The starting design was a 90-residue helical minibinder that lay against its target, Golgi phosphoprotein 3 (GPP34) from Micromonosporaceae, mainly through its second and fourth helices.

Target sequence: MRRARTPTELTLTEEFFLVALDDSTGRPIVGRDLLGAGLAGTAIVTLILAGRAEIRDDLLVPVDGQPLGDPVADPLLAELRLEQRQPVPDWIALMRPGLPGVVAEDLETIGVLRTELVRHPVTRRMTTRFPAMDPVRAAGPRVRLGHALGRVVAVDARTAALAQIVRATGTEGWFVTMYGATVRRQLTATASRLDPQLTAVVEAINHPVPRSRLAVRLWPQRDTSIAW

Starting design: GPREEVRAVLAQAEEAIAGNEDFDDAYKMLSSGASLAYFKHREAYDGLRDRYEEATSPEEKKEVLREQLEFARAREDEIVRFKEKILAQQ

Predicted complex (target, then binder):
């Protein structure tokens, strides 16, 4: 089944990518592996919140195969339905190397970012930046998350999961600087109330297993390079 | 709401500047808090960023931060309108 995406709706995975950029430079705040782990976590959270997958005995298992129209979560769901049950950390390890490039290309395709490869004039190293093409959509996730965490406001499960993935990947300092010290208290409160399945996903982000020798390509790869 | 959030960020940056401490935090507050306005004023932003990153003394950093604060205050309504637009899309 095909579902059209509106150009103004972003997936949780797209939102985390945008939150994980330094908005002044367009460069990722963290290294490729941690960025990829956070993106993998958001894809799994997406499936759990939509009732498509569950964690049973530490294994990520499919519940309902109906696709969401999410270019990252849908291929993951399809792979889960092939009965290749694995623990959540193993799925994150499998996905994390490829996801930064996939999500960057997705955000460029929908007109939110572009990819810019820059040669440093002194070191001659190539580095990748992601300048905003649509400033409102590019800033939206950070503004919304900051608004939710910097005030006494009830947060839904999606927002709580995003906040905890931001914390798990070490990108929360940006929010404390921008929106005040109450963000730290709100991050603790949202962690203590997070659904146990989502907590398991968040915890898996920081405890990667060695890369599986049975790595599977879940998404079409294009010739793009990201230089950290 | 959004106007109060923007004013709180600018007030915190001003306190850091006046207190001669936490200049890097003030820089981050001003760069990120004003970032929506800076997309429209890229040359001014790039110039201020470059001056801050190249500054070698606290006095030079403080001067750049004062200019950034003035820039953000001059654009407060624009920054607020962008935040309001973002939040209304929910």
């Amino acid at each position: 089944m095909r579902r059209a995406r509106t150009p103004t709706e972003l997936t949780l995975t797209e939102e985390f990518f945008l939150v994980a950029l330094d908005d002044s430079t367009g460069r990722p705040i963290v290294g490729r592996d941690l960025l990829g782990a956070g993106l993998a976590g958001t894809a799994i959270v997406t499936l759990i919140l939509a009732g498509r997958a569950e964690i049973r005995d530490d294994l990520l298992v499919p519940v309902d195969g109906q696709p969401l129209g999410d270019p990252v979560a849908d291929p993951l769901l399809a792979e889960l339905r092939l009965e290749q049950r694995q623990p959540v950390p193993d799925w994150i390890a499998l996905m994390r190397p490829g996801l930064p490039g996939v999500v960057a290309e997705d955000l460029e395709t929908i007109g939110v970012l572009r990819t810019e490869l820059v040669r440093h004039p002194v070191t001659r190293r190539m580095t990748t930046r992601f300048p905003a093409m649509d400033p409102v959509r590019a800033a939206g996730p950070r503004v919304r998350l900051g608004h939710a965490l910097g005030r006494v406001v009830a947060v839904d499960a999606r927002t709580a999961a995003l906040a905890q993935i931001v914390r798990a990947t070490g990108t929360e300092g940006w929010f404390v600087t921008m929106y005040g010290a109450t963000v730290r208290r709100q991050l603790t409160a949202t962690a203590s109330r997070l659904d146990p399945q989502l907590t398991a996903v968040v915890e898996a982000i920081n405890h990667p297993v060695p890369r599986s020798r049975l790595a599977v390509r879940l998404w079409p790869q294009r010739d793009t390079s990201i230089a950290w | 709401g959004p106007r109060e959030e923007v004013r709180a960020v600018l007030a915190q940056a001003e306190e850091a500047i006046a207190g001669n401490e936490d200049f890097d935090d003030a820089y981050k507050m001003l760069s990120s808090g004003a970032s929506l306005a800076y997309f429209k004023h890229r040359e001014a932003y790039d110039g201020l960023r470059d001056r801050y990153e190249e500054a070698t003394s606290p006095e030079e950093k403080k001067e750049v931060l004062r200019e950034q604060l003035e820039f953000a205050r001059a654009r407060e309504d624009e920054i607020v309108r962008f935040k309001e637009k973002i939040l209304a899309q929910q």

Nothing was tested at the bench, so all structures and effects on binding here are a model's predictions.

On binder helix 2, Ser32 and Ser35 hydrogen-bonded to Asp23 in a target loop, while Leu36 and Phe39 met target Ala139 and Pro135. Helix 4 laid Phe82, Ile86 and Leu87 along the target helix bearing Val136, Val143 and His147. Each variant was built on the best design so far, called the template.

The first variant, Ser32His/Leu36Phe/Tyr45Leu/Gln89Val, gave a predicted loss. It could not be placed reliably on the target, so its contacts were unknown. It removed the hydroxyls that had bonded to target Asp23 and Ser24 and put two rings on helix 2, either of which may have disturbed the fit.

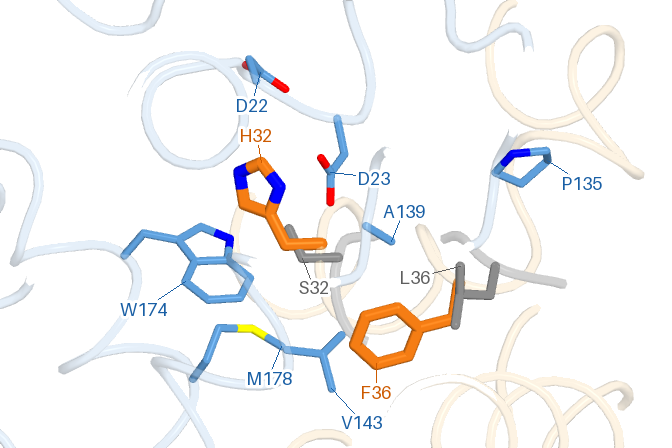
Ser32His and Leu36Phe near target Asp23, Ala139 and Trp174, with old side chains gray, new ones orange and target residues blue. Only one of the repeated predictions is pictured each time, with dashes for its possible hydrogen bonds; some don't hold up in repeat predictions, and the text doesn't count them.

Glu5Val/Tyr38His/Arg81Ala/Lys83Gln was expected to help and became the template. Position 5 traded a hydrogen bond to target His147 for hydrophobic packing against target Tyr179. Gln83 took up a bond to that histidine while staying against target Val143. Positions 38 and 81 had no lasting contact before or after, making the other two likelier, though unproven, contributors.

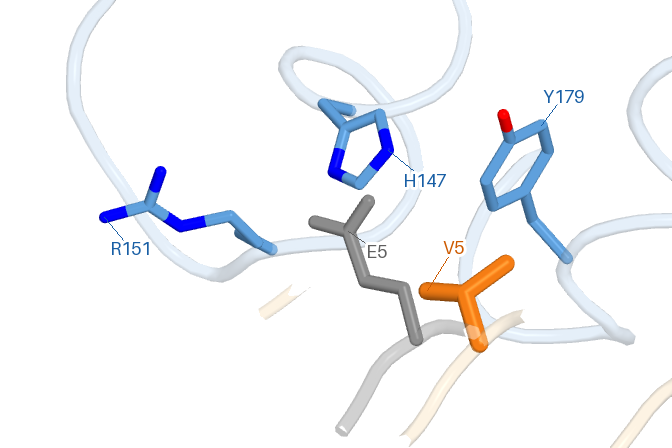
Glu5Val with target His147, Arg151 and Tyr179.

Ser32Ala alone brought a predicted gain and was carried forward. Serine had bonded to target Asp23; in a shifted pose, alanine nestled against target Thr177 and Met178, with a backbone hydrogen bond to target Trp174. Binder Val5 now reached Met178 too. A small nonpolar side chain apparently seated the helix well enough to outweigh the missing hydroxyl.

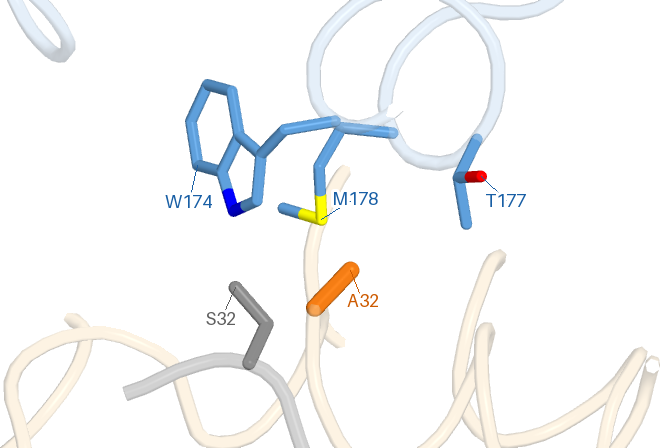
Ser32Ala beside target Trp174, Thr177 and Met178, with the old binder laid onto the new pose.

For Ala32Ile/Leu36Met/Tyr45Gln/Gln83Phe, the prediction was a large loss. The binder moved, and Ile32 met target Trp174 without alanine's hold on Thr177 and Met178. Met36 added target Val143, but Phe83 only grazed that residue and Gln45 left target Ser24. Branched bulk at 32 may have pried the helix from its seat.

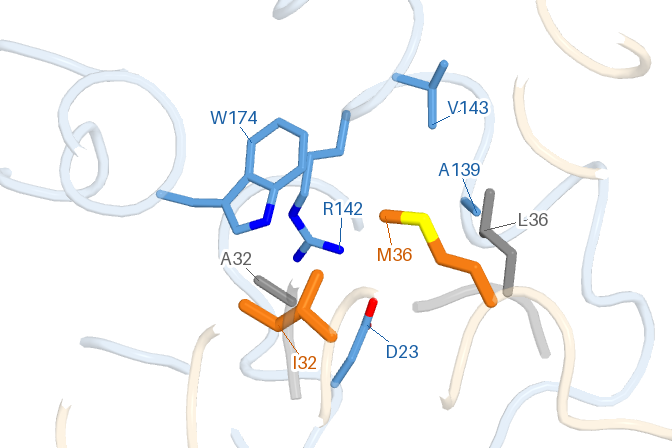
Ala32Ile and Leu36Met near target Ala139, Val143 and Trp174, with the old binder superimposed on the new pose.

Ala32Gln/Phe82Val was expected to hurt badly. As the pose changed, Gln32 touched target Arg142, Trp174 and Met178 but lacked the backbone bond. Phe82 had spanned target Pro135, Val136 and Ala139, whereas valine reached only Val136. Too much side chain at one site and too little at the other could both have mattered.

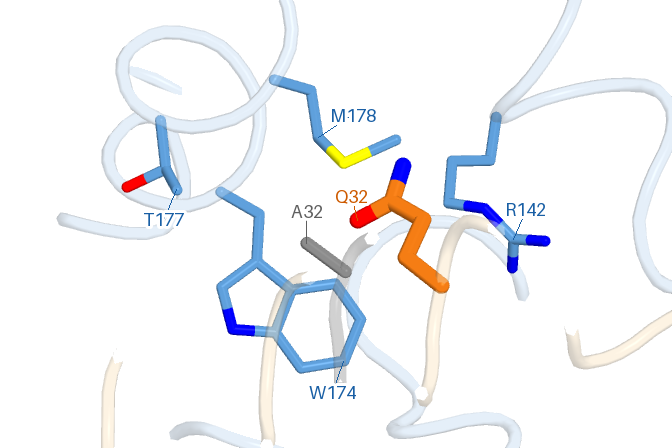
Ala32Gln among target Arg142, Trp174, Thr177 and Met178.

A predicted loss came with Ala32Asp/Leu36Val/Tyr45Trp/Arg49Asn. Asp32 kept the backbone bond and added a hydrogen bond to target Thr177, and binder Asp46 formed a salt bridge with target Arg129. However, the shorter Val36 and Asn49 scarcely reached the target, and Ser35 lost target Asp23 and Trp174. The new polar contacts seemingly could not repay the lost packing or the cost of partly burying a carboxylate.

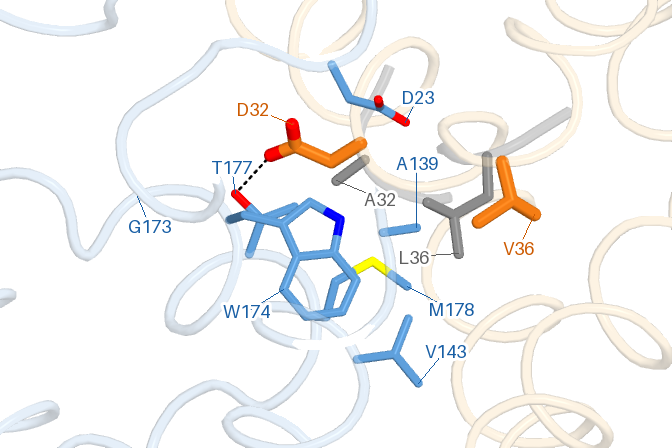
Ala32Asp and Leu36Val with target Asp23, Ala139, Trp174 and Thr177.

Ser35Asp/Leu36His produced a large predicted loss. Where Ser35 had hydrogen-bonded to target Asp23, aspartate set one negative charge beside another, probably causing repulsion. His36 also gave up leucine's packing on target Ala139 and its backbone bond to Asp23, so charge need not have been the only cause.

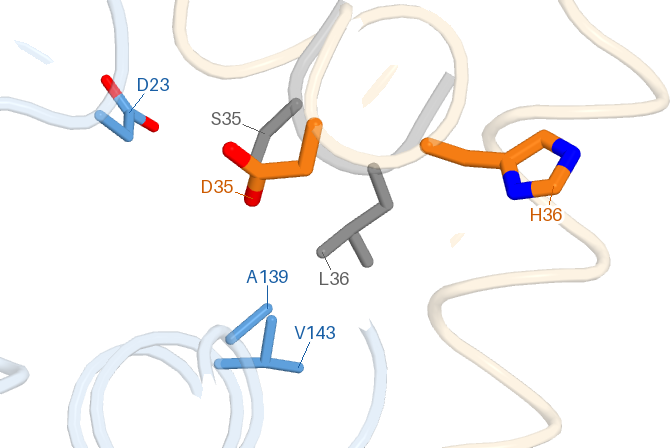
Ser35Asp and Leu36His near target Asp23, Ala139 and Val143, with the old binder overlaid on the new pose.

Ala32Asn/Ser35Glu/His38Pro/Gln90Arg was expected to hurt greatly. In an altered pose, Asn32 retained only packing on target Trp174, and Glu35 lay against target Asp23 without serine's hydrogen bond. His38, which in the template now engaged target Asp23 and Ser24, gave way to a proline that held neither and may have distorted the helix. Arg90 lost contact with target Arg144.

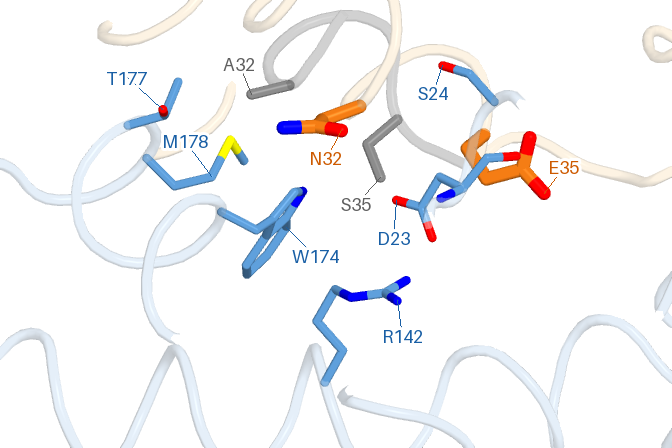
Ala32Asn and Ser35Glu alongside target Asp23, Ser24, Trp174 and Thr177.

Met29Arg/Ser31Tyr/Gly33Val/Gly47Glu delivered a large predicted gain and became the template. Unlike serine, Tyr31 reached the target loop, hydrogen-bonding to its Asp22 and Ser24. Val33 packed against target Met178, which glycine had only brushed. Arg29 kept the contact with target Thr177, and Glu47 stayed off the interface. Replacing two flexible glycines may also have steadied the helices, but no single replacement could be credited.

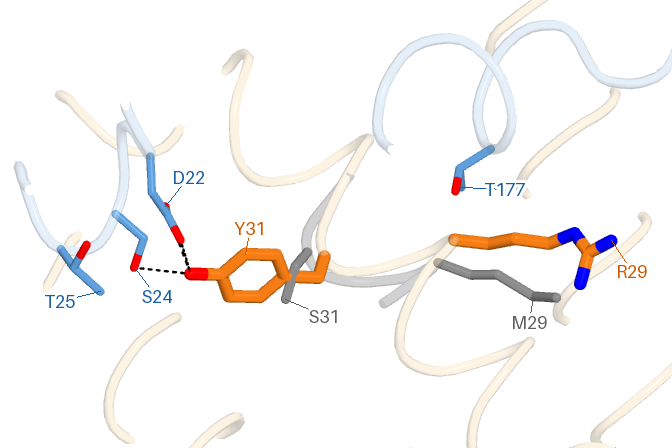
Ser31Tyr and Met29Arg with target Asp22, Ser24, Thr25 and Thr177.

With Val5Met/Ser35Tyr/Asp46Tyr/Ile86His, the predicted loss was large, and no dependable pose emerged. Ile86 had covered target Val136, Ala139, Gly140 and Val143, a nonpolar patch probably ill suited to histidine. The tyrosines also replaced residues bonded to target Trp174 and Ser24, leaving several possible causes.

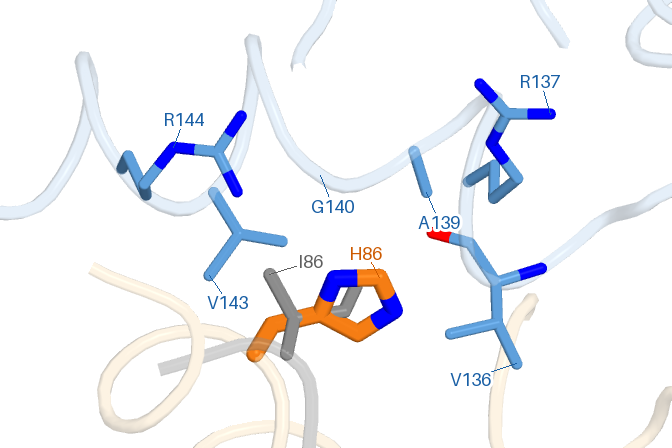
Ile86His against target Val136, Ala139, Gly140 and Val143.

Tyr31Ser/Ala32Ser/Val33Gln/His38Ser was expected to hurt severely. The short serines at 31 and 38 surrendered their predecessors' hydrogen bonds to the target loop, although Gln33 stayed on target Met178. The binder shifted, with Ser32 bonding to target Asp23 and Trp174 but leaving Thr177 and Met178, consistent with the earlier preference for alanine.

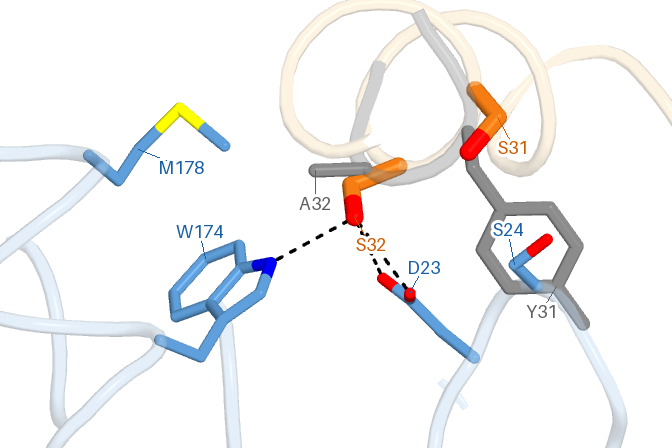
Ala32Ser and Tyr31Ser near target Asp23, Ser24 and Trp174, with the old binder laid onto the new pose.

Lys28Asn/Phe82Tyr/Gln83Glu/Gln90Glu led to a large predicted loss. Contacts at 28, 83 and 90 were essentially unchanged, but Tyr82 lost target Pro135 and Ala139, perhaps because its hydroxyl suited that nonpolar surface poorly. Packing thinned elsewhere too: binder Val5, Leu36 and Ile86 parted from target Met178, Trp174 and Val136, respectively.

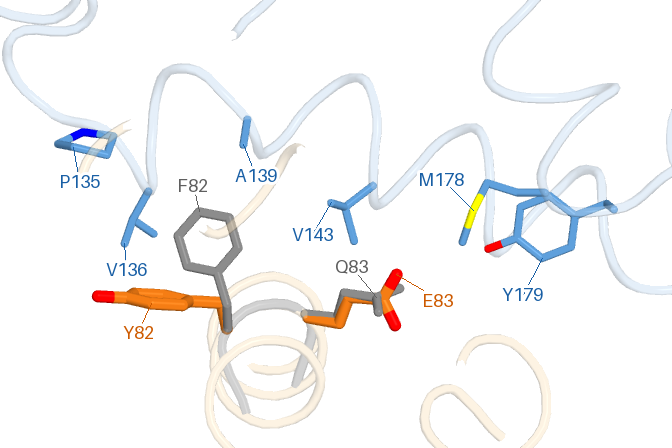
Phe82Tyr and Gln83Glu with target Pro135, Val136, Ala139 and Val143.

Val5Tyr/Phe39Met was expected to hurt a great deal. Its placement was too uncertain to assign contacts. Val5 had fitted against target Met178 and Tyr179, where tyrosine may have been too bulky, though removing the Phe39 ring from target Pro135 could also have contributed.

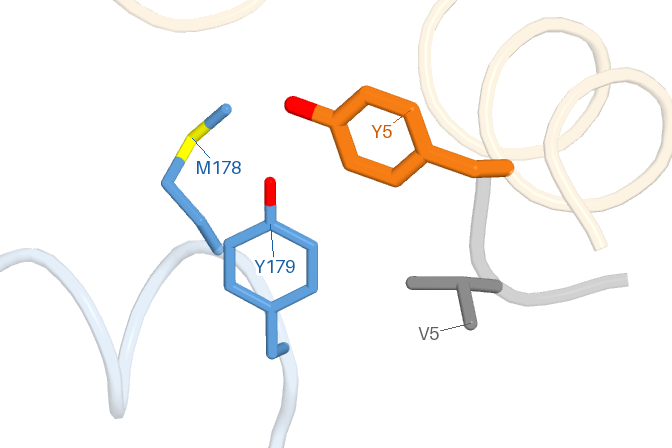
Val5Tyr beside target Met178 and Tyr179.

Asp22Gly/Phe39His yielded a predicted gain, and both replacements entered the template. His39 rested on target Pro135 just as phenylalanine had, while the binder's own residue 22, in a loop, had no persistent target contact in either form. Binder Tyr31 and Arg49 actually lost hydrogen bonds to target Ser24, so the contacts did not explain the gain.

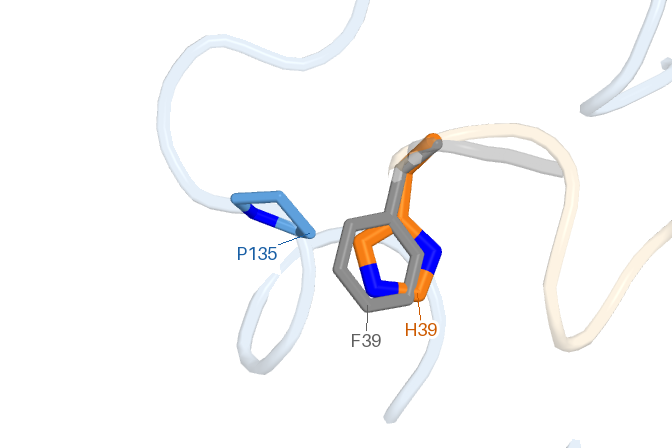
Phe39His next to target Pro135.

By itself, Ser35Leu caused a large predicted loss. Serine had hydrogen-bonded to target Trp174; leucine, unable to do so, lay against target Asp23 and Ser24. Binder Arg29 gained bonds to the target backbone, but Val5 and Val9 left target Met178 and Tyr31 lost its bond to target Asp22. Together with the acidic and aromatic replacements at 35, this suggested a site suited to a small, neutral, polar residue.

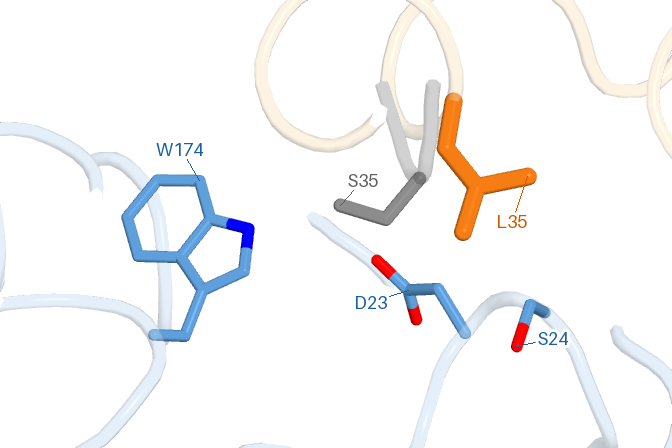
Ser35Leu among target Asp23, Ser24 and Trp174.

Ala16Leu/Tyr31Lys left predicted binding about unchanged, and the template was retained. Position 16 remained away from the target, while Lys31 lost all of tyrosine's contacts with target Asp22 and Ser24. Unless Leu16 compensated, those contacts were worth less than their appearance suggested.

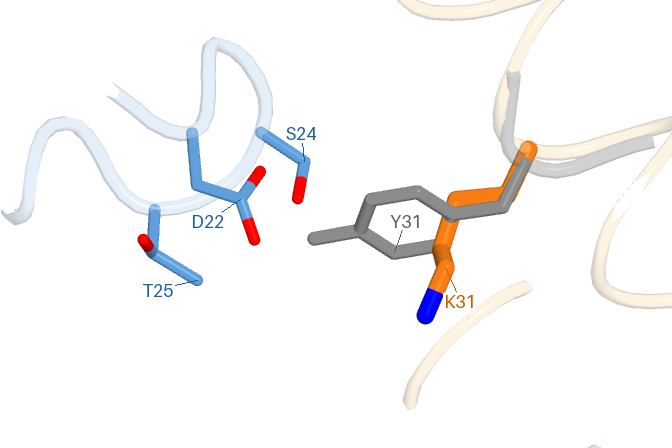
Tyr31Lys with target Asp22, Ser24 and Thr25.

The single replacement Gln89Val was expected to hurt sharply. Glutamine had only skimmed target Val136 and valine made no stable contact, a difference too small to explain the result. Farther away, Val5 and Val9 left target Met178, and Tyr31 exchanged a bond to target Asp22 for one to Ser24. Valine's lower helix propensity may have altered how the bundle sat.

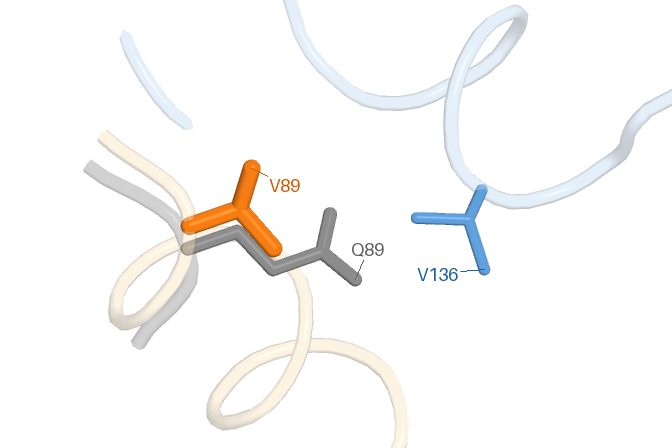
Gln89Val near target Val136.

The best design overall was the template reached with Asp22Gly/Phe39His, which also carried Glu5Val/Tyr38His/Arg81Ala/Lys83Gln, Ser32Ala and Met29Arg/Ser31Tyr/Gly33Val/Gly47Glu. It showed a large predicted gain over the start, with a confidently modelled interface.

Final design: GPREVVRAVLAQAEEAIAGNEGFDDAYKRLYAVASLAHHKHREAYDELRDRYEEATSPEEKKEVLREQLEFARAREDEIVAFQEKILAQQ

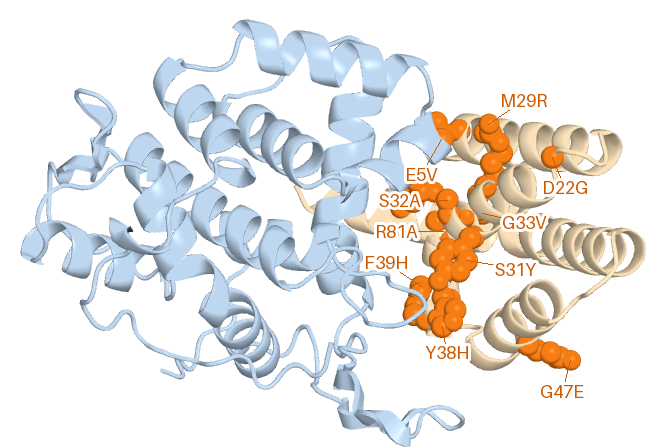
The whole final complex, with the target pale blue, the binder pale orange and side chains that differ from the start as orange spheres.

The predictions favored a binder that covered two largely nonpolar target patches. Around target Trp174, Thr177, Met178 and Tyr179, they favored compact aliphatic side chains: Val5, Val9, Ala32, Val33 and Leu36, with Ser35 supplying a hydrogen bond. Alanine at 32 and serine at 35 had the clearest support, each from a single replacement. Along the target helix from Pro135 to His147, the larger hydrophobic Phe82, Ile86 and Leu87 carried the interface, flanked by a ring at 39 and neutral Gln83. Binder Tyr31 and His38 met the polar target loop, although the tyrosine appeared replaceable.

The predictions disfavored variants with anything larger than alanine at 32, acid or bulk at 35, or valine in place of Gln89. Changes to Leu36, Phe82 or Ile86, and larger residues in place of Val5, also accompanied predicted losses, though only in combinations. Every variant that pulled binder Val5 off target Met178 was expected to hurt badly, even when it gained hydrogen bonds elsewhere.